Engineer: What is the target?

Analyst: A cupin type-2 domain-containing protein, or possibly just one domain of it. The site is a face made mostly of strands, with loops alongside.

Engineer: Here is the target sequence: MKTYMETSFGSLEPLLEHEGKLVAELATFHKEGRSHTHDDWEICYVIKGEGIIISGENKHGVKEGSVVLIPPKTGHWMIQSGDKELKILLVYSKNR

And the starting design, an 80-residue minibinder: EEEEEESRLYRVEAEIVLEFPFKDKEEAEEFERSLRNVIRKAYEESDDKDDRGVFELNLKENDDGSYTIELIIRHPKKVN

Predicted structure:
């Protein structure tokens, strides 16, 4: 499992794996992220900051405490707003 | 008719349940501890501690003798 990684939008910190698959990571955004997809459900729990989470055609305004559920194979990305970093706990669940 | 709008708080509970299967109880317990630590780390970094009831972890024994770690994520509704 990779450890902390700087990205173009901020950073990713893997926190937990199960059977070689990522289960949880901490994402920090200083600017707009890039769209991507994956086969797992992704649950986003905003722990700091505010912004927008885009999932498919939906835009979710989020702040500390917000929960957004991203279905499998759905294009998504995050946009930081305001002065604070947007920090999100990401939890992945097996696609079913 | 309209005067009852404030007589009771509306509560619509939304839950998301994730299940992580294990054959071995010790492995399930280790995973549960690890995931609980992840959640604790997230809460410690939060500016608002009022969300501490969002995550619940349960260990369940299945009928076939295997185990499931259940993560329940509650999206709380405002209490009016």
């Amino acid at each position: 499992m990779k450890t902390y990684m700087e990205t173009s939008f901020g950073s990713l910190e893997p926190l937990l794996e199960h059977e070689g698959k990522l289960v949880a990571e901490l994402a920090t955004f200083h600017k707009e992220g890039r769209s991507h997809t994956h086969d797992d459900w992704e649950i986003c729990y905003v722990i700091k900051g505010e912004g927008i989470i885009i999932s498919g055609e939906n835009k979710h305004g989020v702040k500390e405490g917000s929960v957004v559920l991203i279905p499998p194979k759905t294009g998504h990305w995050m946009i930081q707003s305001g002065d604070k970093e947007l920090k999100i706990l990401l939890v992945y669940s097996k696609n079913r | 008719e309209e005067e009852e709008e404030e007589s009771r708080l509306y509560r619509v509970e939304a839950e998301i349940v994730l299940e992580f299967p294990f054959k071995d109880k010790e492995e399930a317990e280790e995973f549960e501890r690890s995931l609980r630590n992840v959640i604790r780390k997230a809460y410690e970094e939060s500016d608002d501690k009022d969300d501490r009831g969002v995550f619940e972890l349960n260990l369940k024994e299945n009928d076939d003798g295997s185990y499931t770690i259940e993560l329940i994520i509650r999206h709380p509704k405002k209490v009016n």

Analyst: Every structure and binding effect we discuss is computed, not measured.

Engineer: Take glutamate 19 to tyrosine with isoleucine 73 to glutamate, both in binder strands. Glu19 grazes the target's Arg96, and Ile73 rests on its Ile43. Does the binder hold on any differently?

Analyst: Yes, it is predicted to lose hold badly, with no reliable bound structure. A charge beside greasy Ile43 is probably costly, but either mutation could be responsible. The start remains our working design.

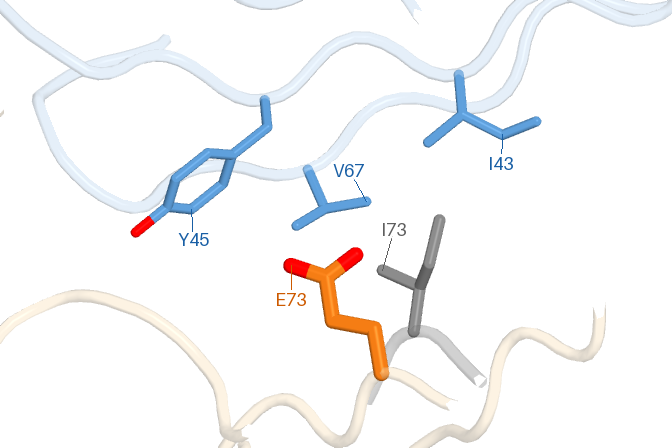
Isoleucine 73 to glutamate, overlaid on the earlier pose near target Ile43, Tyr45 and Val67, with the old side chain gray, the new orange and target residues blue. Each close-up shows one of several predicted models, with close polar atoms joined by dashes; the discussion ignores those that don't recur across predictions.

Engineer: Phe31, in the binder's second helix, lies against target Leu16, His18 and Val23. Does phenylalanine 31 to isoleucine enhance binding?

Analyst: No, predicted binding is greatly diminished, and the mutant's placement is uncertain. Isoleucine is hydrophobic too, but probably cannot span that patch as the ring does.

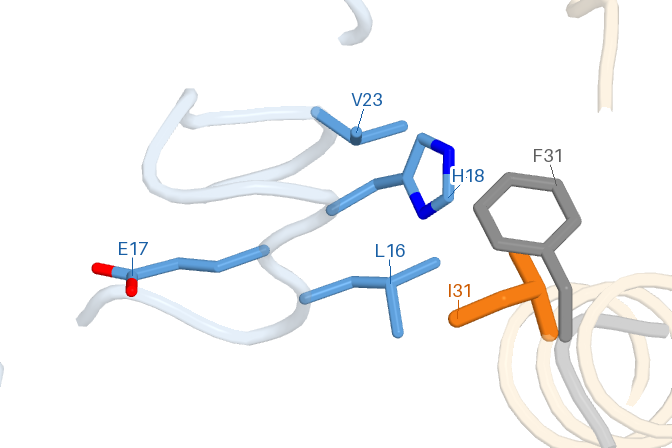
Phenylalanine 31 to isoleucine, with target Leu16, His18 and Val23.

Engineer: On that helix, Ala42 meets target Ile47 and Leu89. Is alanine 42 to leucine tighter or looser than the working design?

Analyst: Looser, in the prediction, with no dependable pose. Leucine may crowd the interface in this setting.

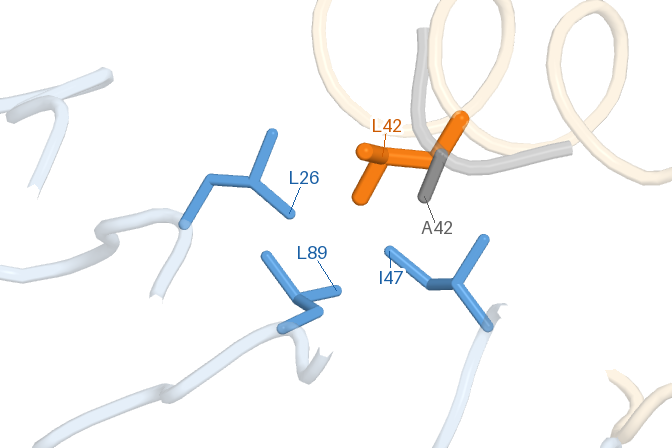
Alanine 42 to leucine, with target Leu26, Ile47 and Leu89.

Engineer: The binder's loop residue Ser46 hydrogen-bonds to target Glu64, while Ile73 meets target Ile43. Say whether serine 46 to asparagine with isoleucine 73 to phenylalanine raises binding.

Analyst: It doesn't; predicted binding is flat, so neither is kept. Asn46 bonds to the target's Ile47 backbone, and Phe73 covers its Ile43, Tyr45 and Val67. But the binder's Lys41 loses its salt bridge to target Glu13, so gains and losses may cancel.

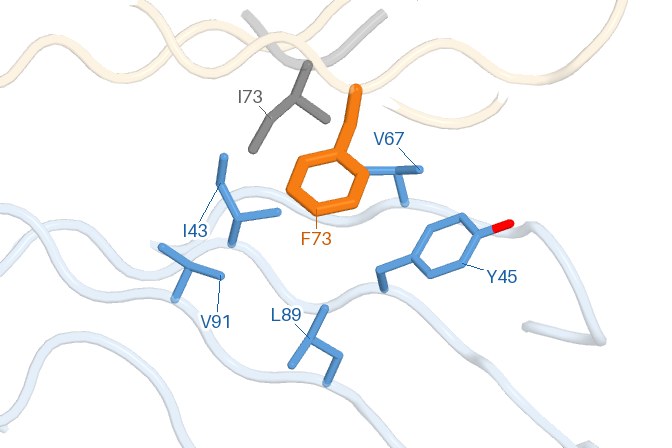
Isoleucine 73 to phenylalanine, with target Ile43, Tyr45 and Val67.

Engineer: His75, in the binder's third strand, touches target Val67. With histidine 75 to tyrosine, does the hold change?

Analyst: Yes, it is predicted to hold on better, and this becomes the working design. Tyr75 keeps that contact, and the binder's Pro21 now meets target His18. A larger, less polar ring probably suits valine better.

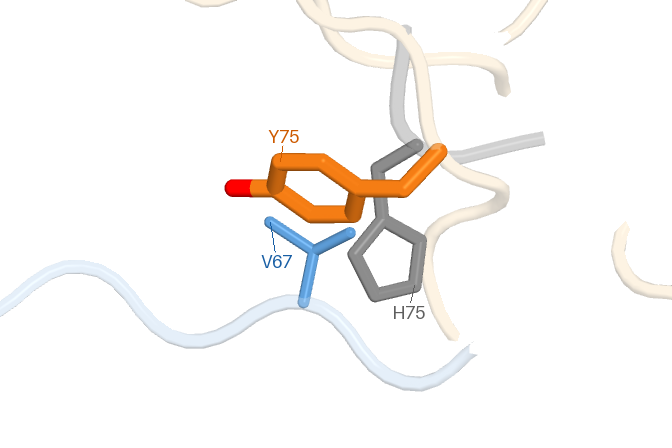
Histidine 75 to tyrosine, with target Val67.

Engineer: Gly53, in a binder loop, has no consistent target contact. Is binding enhanced by glycine 53 to proline?

Analyst: Yes, predicted binding is enhanced, and we carry it forward. Pro53 settles against target Tyr45 and Val67, though binder Ser46, Val54 and Ile73 lose contacts. Proline likely supplies nonpolar surface that glycine lacks, and may steady the loop.

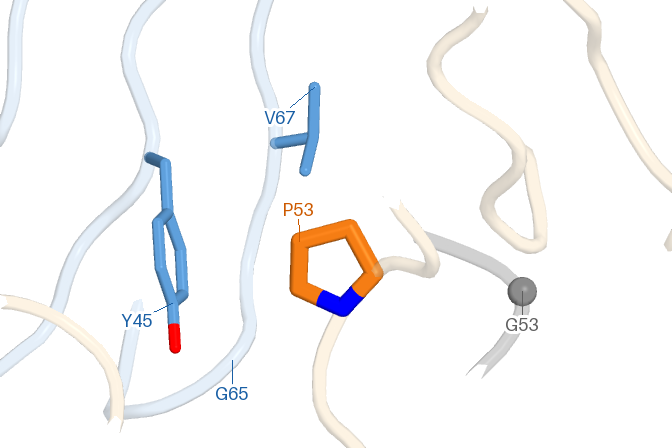
Glycine 53 to proline, the old binder overlaid on the new pose, with target Tyr45, Gly65 and Val67.

Engineer: Phe55, in the binder's second strand, leans on target Tyr45. Is phenylalanine 55 to tyrosine tighter or looser?

Analyst: Far looser, as modelled, with no trustworthy pose. The only addition is a hydroxyl, which may lack room or a bonding partner.

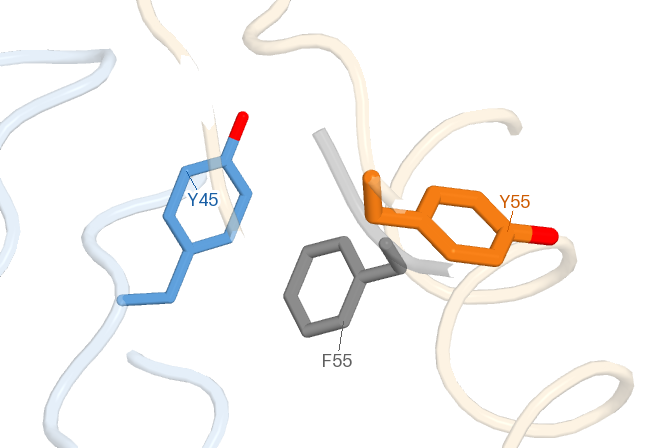
Phenylalanine 55 to tyrosine, with target Tyr45.

Engineer: Consider phenylalanine 22 to lysine, leucine 35 to phenylalanine and aspartate 47 to tyrosine. Strand residue Phe22 touches target His18, and helix residue Leu35 touches target Leu16. Loop residue Asp47 forms a salt bridge with the target's Lys84, near its Glu64. Say whether these raise binding.

Analyst: They don't; predicted binding falls sharply, and the pose is unresolved. Losing a ring, crowding the helix or breaking the salt bridge could each contribute.

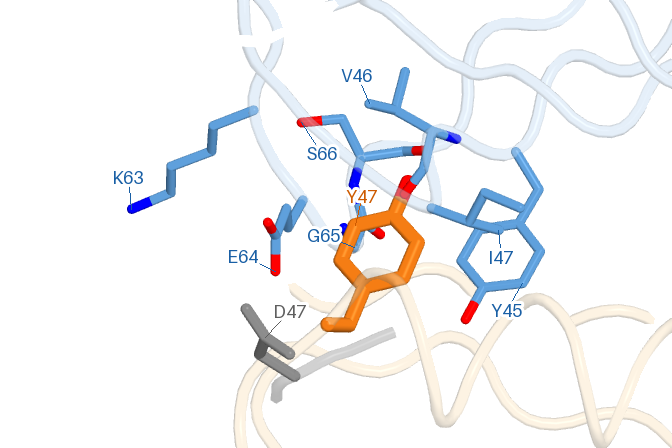
Aspartate 47 to tyrosine, overlaid on the earlier pose, with target Ile47, Lys63 and Glu64.

Engineer: Return to the binder's Phe55, against target Tyr45. Does phenylalanine 55 to threonine alter the hold?

Analyst: Yes, it is expected to lose much of its hold, with no clear pose. Threonine is smaller and tyrosine larger, but both are more polar, which suggests this spot wants a purely nonpolar ring.

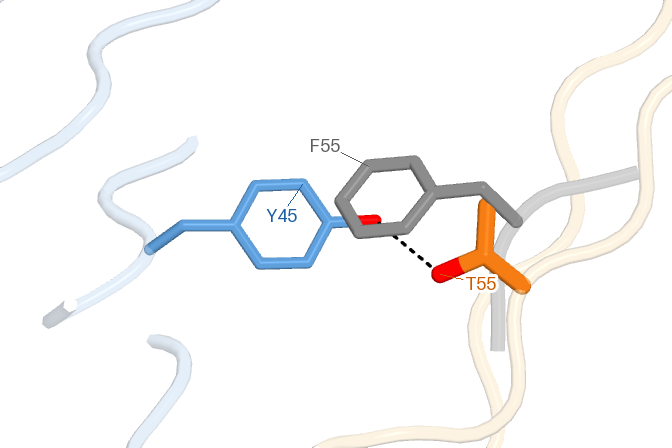
Phenylalanine 55 to threonine, with target Tyr45.

Engineer: The binder's Leu35 sits against target Leu16. Does leucine 35 to aspartate enhance binding?

Analyst: No, computed binding is greatly diminished, and no convincing complex emerges. A carboxylate there would probably shed water without finding a partner, and aspartate also tends to weaken helices.

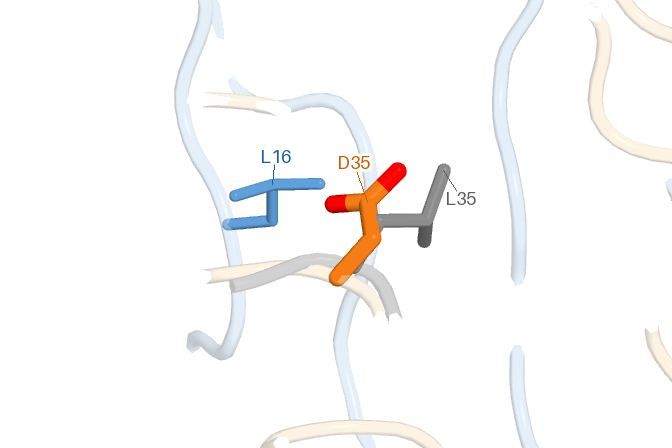
Leucine 35 to aspartate, with target Leu16.

Engineer: Helix residue Tyr43 contacts target Tyr45, and the binder's Tyr75 contacts target Val67. Is tyrosine 43 to glutamate with tyrosine 75 to methionine tighter or looser?

Analyst: Looser, by prediction. Both new side chains keep those partners, but binder Pro21 leaves target His18. Either lost ring could matter; this mutant alone cannot say which.

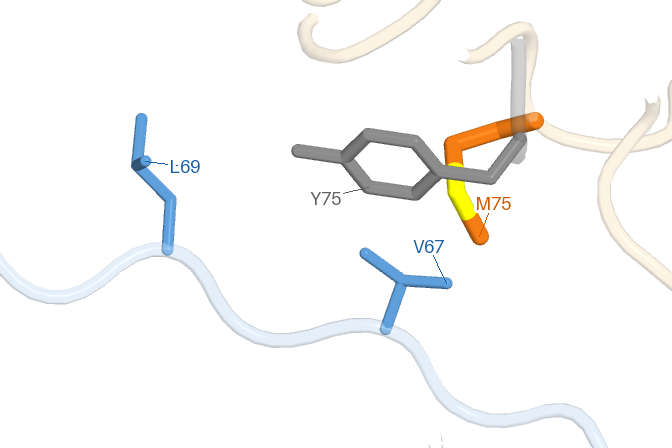
Tyrosine 75 to methionine, with target Val67 and Leu69.

Engineer: In the binder's loop, Ser46 now only skims target Tyr45, Ile47 and Glu64, and Arg52 brushes target Tyr45 and Gly65. Say whether serine 46 to phenylalanine with arginine 52 to serine raises binding.

Analyst: It doesn't; predicted binding drops steeply, leaving no credible pose. Such faint contacts don't explain that, though the loop's shape may be disturbed.

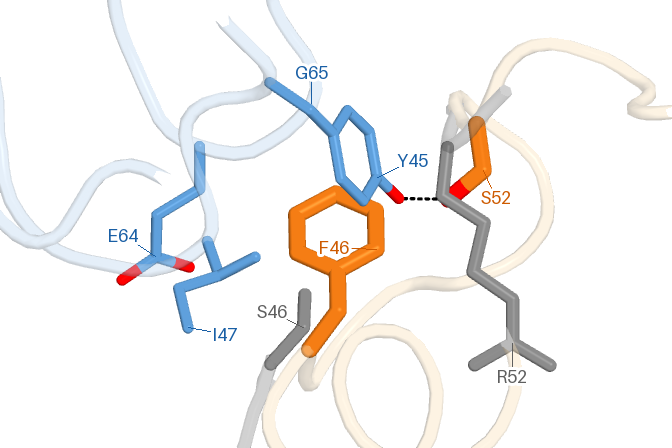
Serine 46 to phenylalanine and arginine 52 to serine, with target Tyr45, Ile47, Glu64 and Gly65.

Engineer: What about glutamate 19 to tyrosine with phenylalanine 31 to histidine? Glu19 currently has no lasting contact, while Phe31 covers target Leu16, His18 and Val23. Any difference in hold?

Analyst: Yes, a large predicted loss, with the placement in doubt. Histidine may be too small and polar for that patch, but Tyr19 has now appeared in two much weaker mutants and could share the blame.

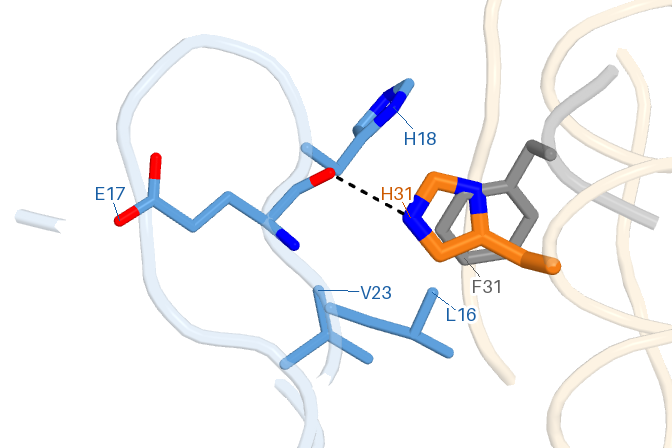
Phenylalanine 31 to histidine, with target Leu16, His18 and Val23.

Engineer: Now tyrosine 43 to glutamate alone, where the binder's ring meets target Tyr45. Is binding enhanced?

Analyst: No, it is essentially unaltered in the prediction, so we leave it out. Glu43 still touches target Tyr45, while the binder's first strand trades contacts with target His18 for ones with Ser93 and Asn95. This ring seems dispensable, which points to Met75 in the earlier pair.

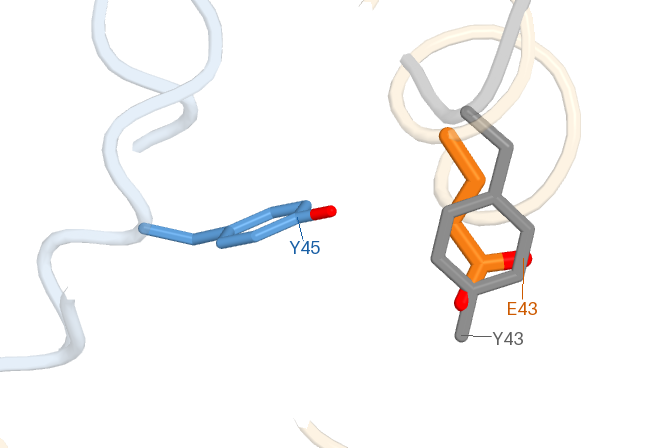
Tyrosine 43 to glutamate, with target Tyr45.

Engineer: Pair phenylalanine 31 to isoleucine with aspartate 51 to asparagine. Phe31 spans target Leu16, His18 and Val23, and loop residue Asp51 grazes target Gly65. Tighter or looser?

Analyst: Looser, as computed. Of those partners, Ile31 keeps only His18, supporting the idea that it lacks the ring's reach. Asn51 makes just glancing contact around target Glu64.

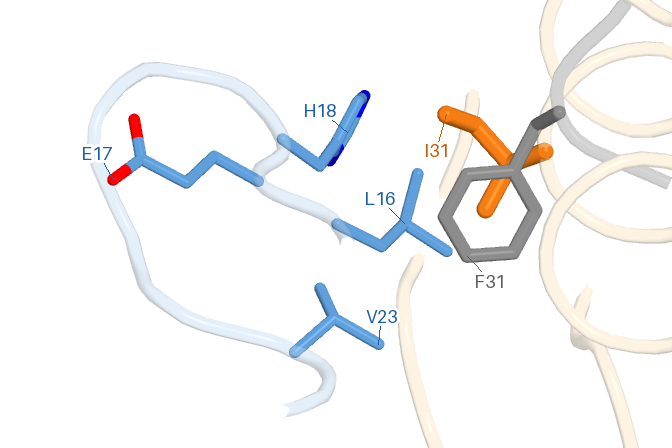
Phenylalanine 31 to isoleucine, with target Leu16, Glu17, His18 and Val23.

Engineer: Next come valine 38 to isoleucine, serine 46 to glutamine and aspartate 51 to asparagine. Helix residue Val38 touches target Leu15 and Leu89, while Ser46 and Asp51 only skim the target. Say whether these raise binding.

Analyst: They do, in the prediction, and all three join the working design. Ile38 additionally reaches target Leu16. Gln46 hydrogen-bonds to the target's Tyr45 and lies against its Ile47 and Glu64, and Asn51 bonds to that glutamate's backbone. Longer reach and less negative charge near Glu64 may both help, but no single mutation can take the credit.

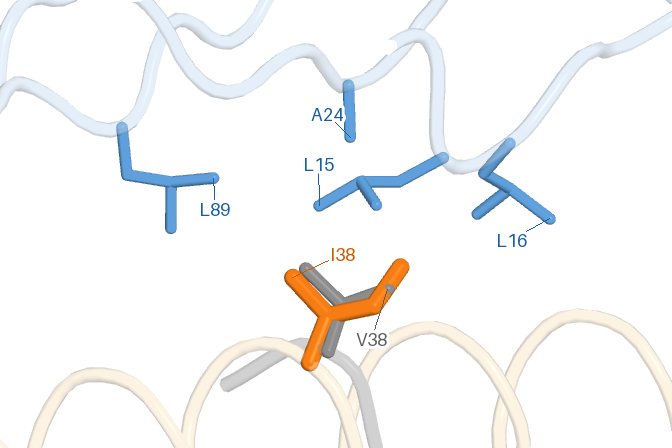
Valine 38 to isoleucine, with target Leu15, Leu16 and Leu89.

Engineer: Take leucine 18 to glutamine, phenylalanine 22 to isoleucine and alanine 42 to leucine. The binder's Leu18, in its first strand, meets target Ile43 and Ser93; Phe22 meets His18, and Ala42 meets Tyr45 and Ile47. Does it hold differently?

Analyst: Not really; the predicted hold is the same, and none is kept. Gln18 and Ile22 retain their partners, while Leu42 touches target Leu26, Ile47 and Leu89. So leucine can fit here, and its earlier penalty seems to depend on the surrounding sequence.

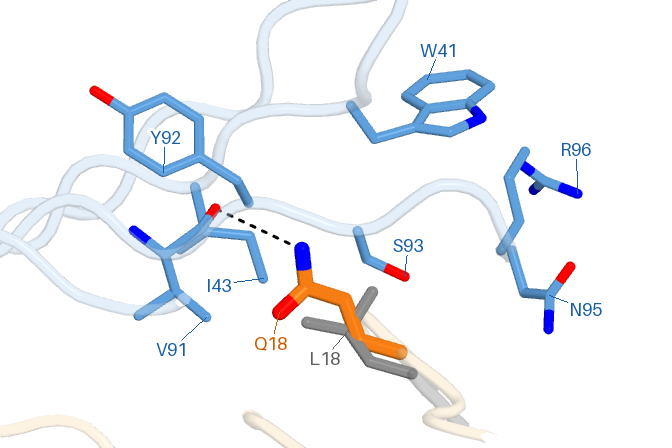
Leucine 18 to glutamine, with target Trp41, Ile43 and Ser93.

Engineer: The binder's Pro53 rests on target Tyr45, Gly65 and Val67, while strand residue Asn58 has no regular contact. Is binding enhanced by proline 53 to tyrosine with asparagine 58 to valine?

Analyst: Yes, modelled binding is enhanced, and both enter the working design. Tyr53 lies over target Ser66 and Val67, and binder Glu19 gains a backbone hydrogen bond to target Ser93, though Asn51 loses its bond. Val58 stays off the target but may stabilize its own strand, so either mutation could be helping.

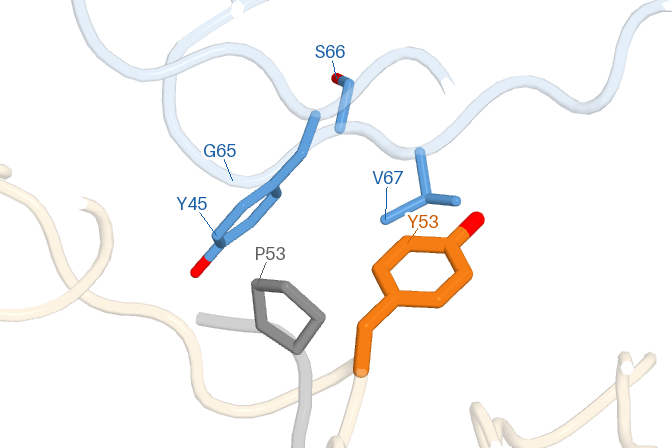
Proline 53 to tyrosine, with target Tyr45, Gly65, Ser66 and Val67.

Engineer: Binder Glu19 has that bond to Ser93, while Asp47 has a salt bridge to target Lys48 and a backbone bond to target Glu64, despite their like charges. Is glutamate 19 to asparagine with aspartate 47 to glycine tighter or looser?

Analyst: Much looser, by prediction, with no reliable pose. Glycine removes the salt bridge and may slacken the loop, while asparagine suits strands poorly. Their effects cannot be separated.

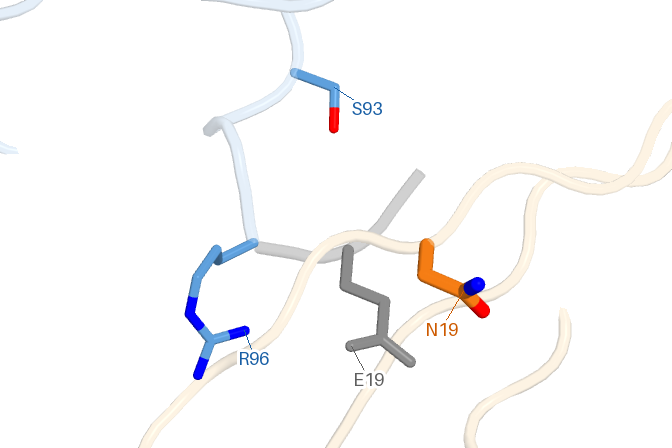
Glutamate 19 to asparagine, with target Ser93 and Arg96.

Engineer: Which design comes out best overall?

Analyst: The working design with Ile38, Gln46, Asn51, Tyr53, Val58 and Tyr75. It is predicted to bind far better than the start, with a confidently modelled interface.

Its sequence is: EEEEEESRLYRVEAEIVLEFPFKDKEEAEEFERSLRNIIRKAYEEQDDKDNRYVFELVLKENDDGSYTIELIIRYPKKVN

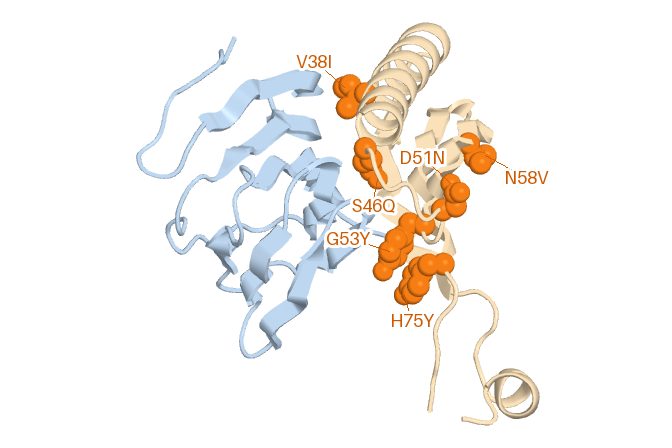
The final complex, with the target pale blue, the binder pale orange and side chains that differ from the start as orange spheres.

Engineer: So what does this target want from a binder?

Analyst: The predictions favor nonpolar cover across its strands. The binder's helix supplies Phe31, Leu35 and Ile38 around target Leu16. Its Phe55 meets target Tyr45 and Val67, while Ile16, Leu18 and Ile73 meet target Ile43. Position 53 does better with a ring than with glycine. Tyrosine is favored at 75, although it has no steady contact in the final model.

Along the edge, the favored design is polar: the binder's Gln46 bonds to target Tyr45, and its Glu45 and Asp47 pair with target Lys87 and Lys48. Those residues were never changed individually, so their roles are less certain. Position 43 tolerates losing its ring, and bulk at 42 depends on context.

The predictions argue most clearly against shrinking the binder's Phe31, putting a charge at 35, or replacing Phe55 with anything more polar, even tyrosine.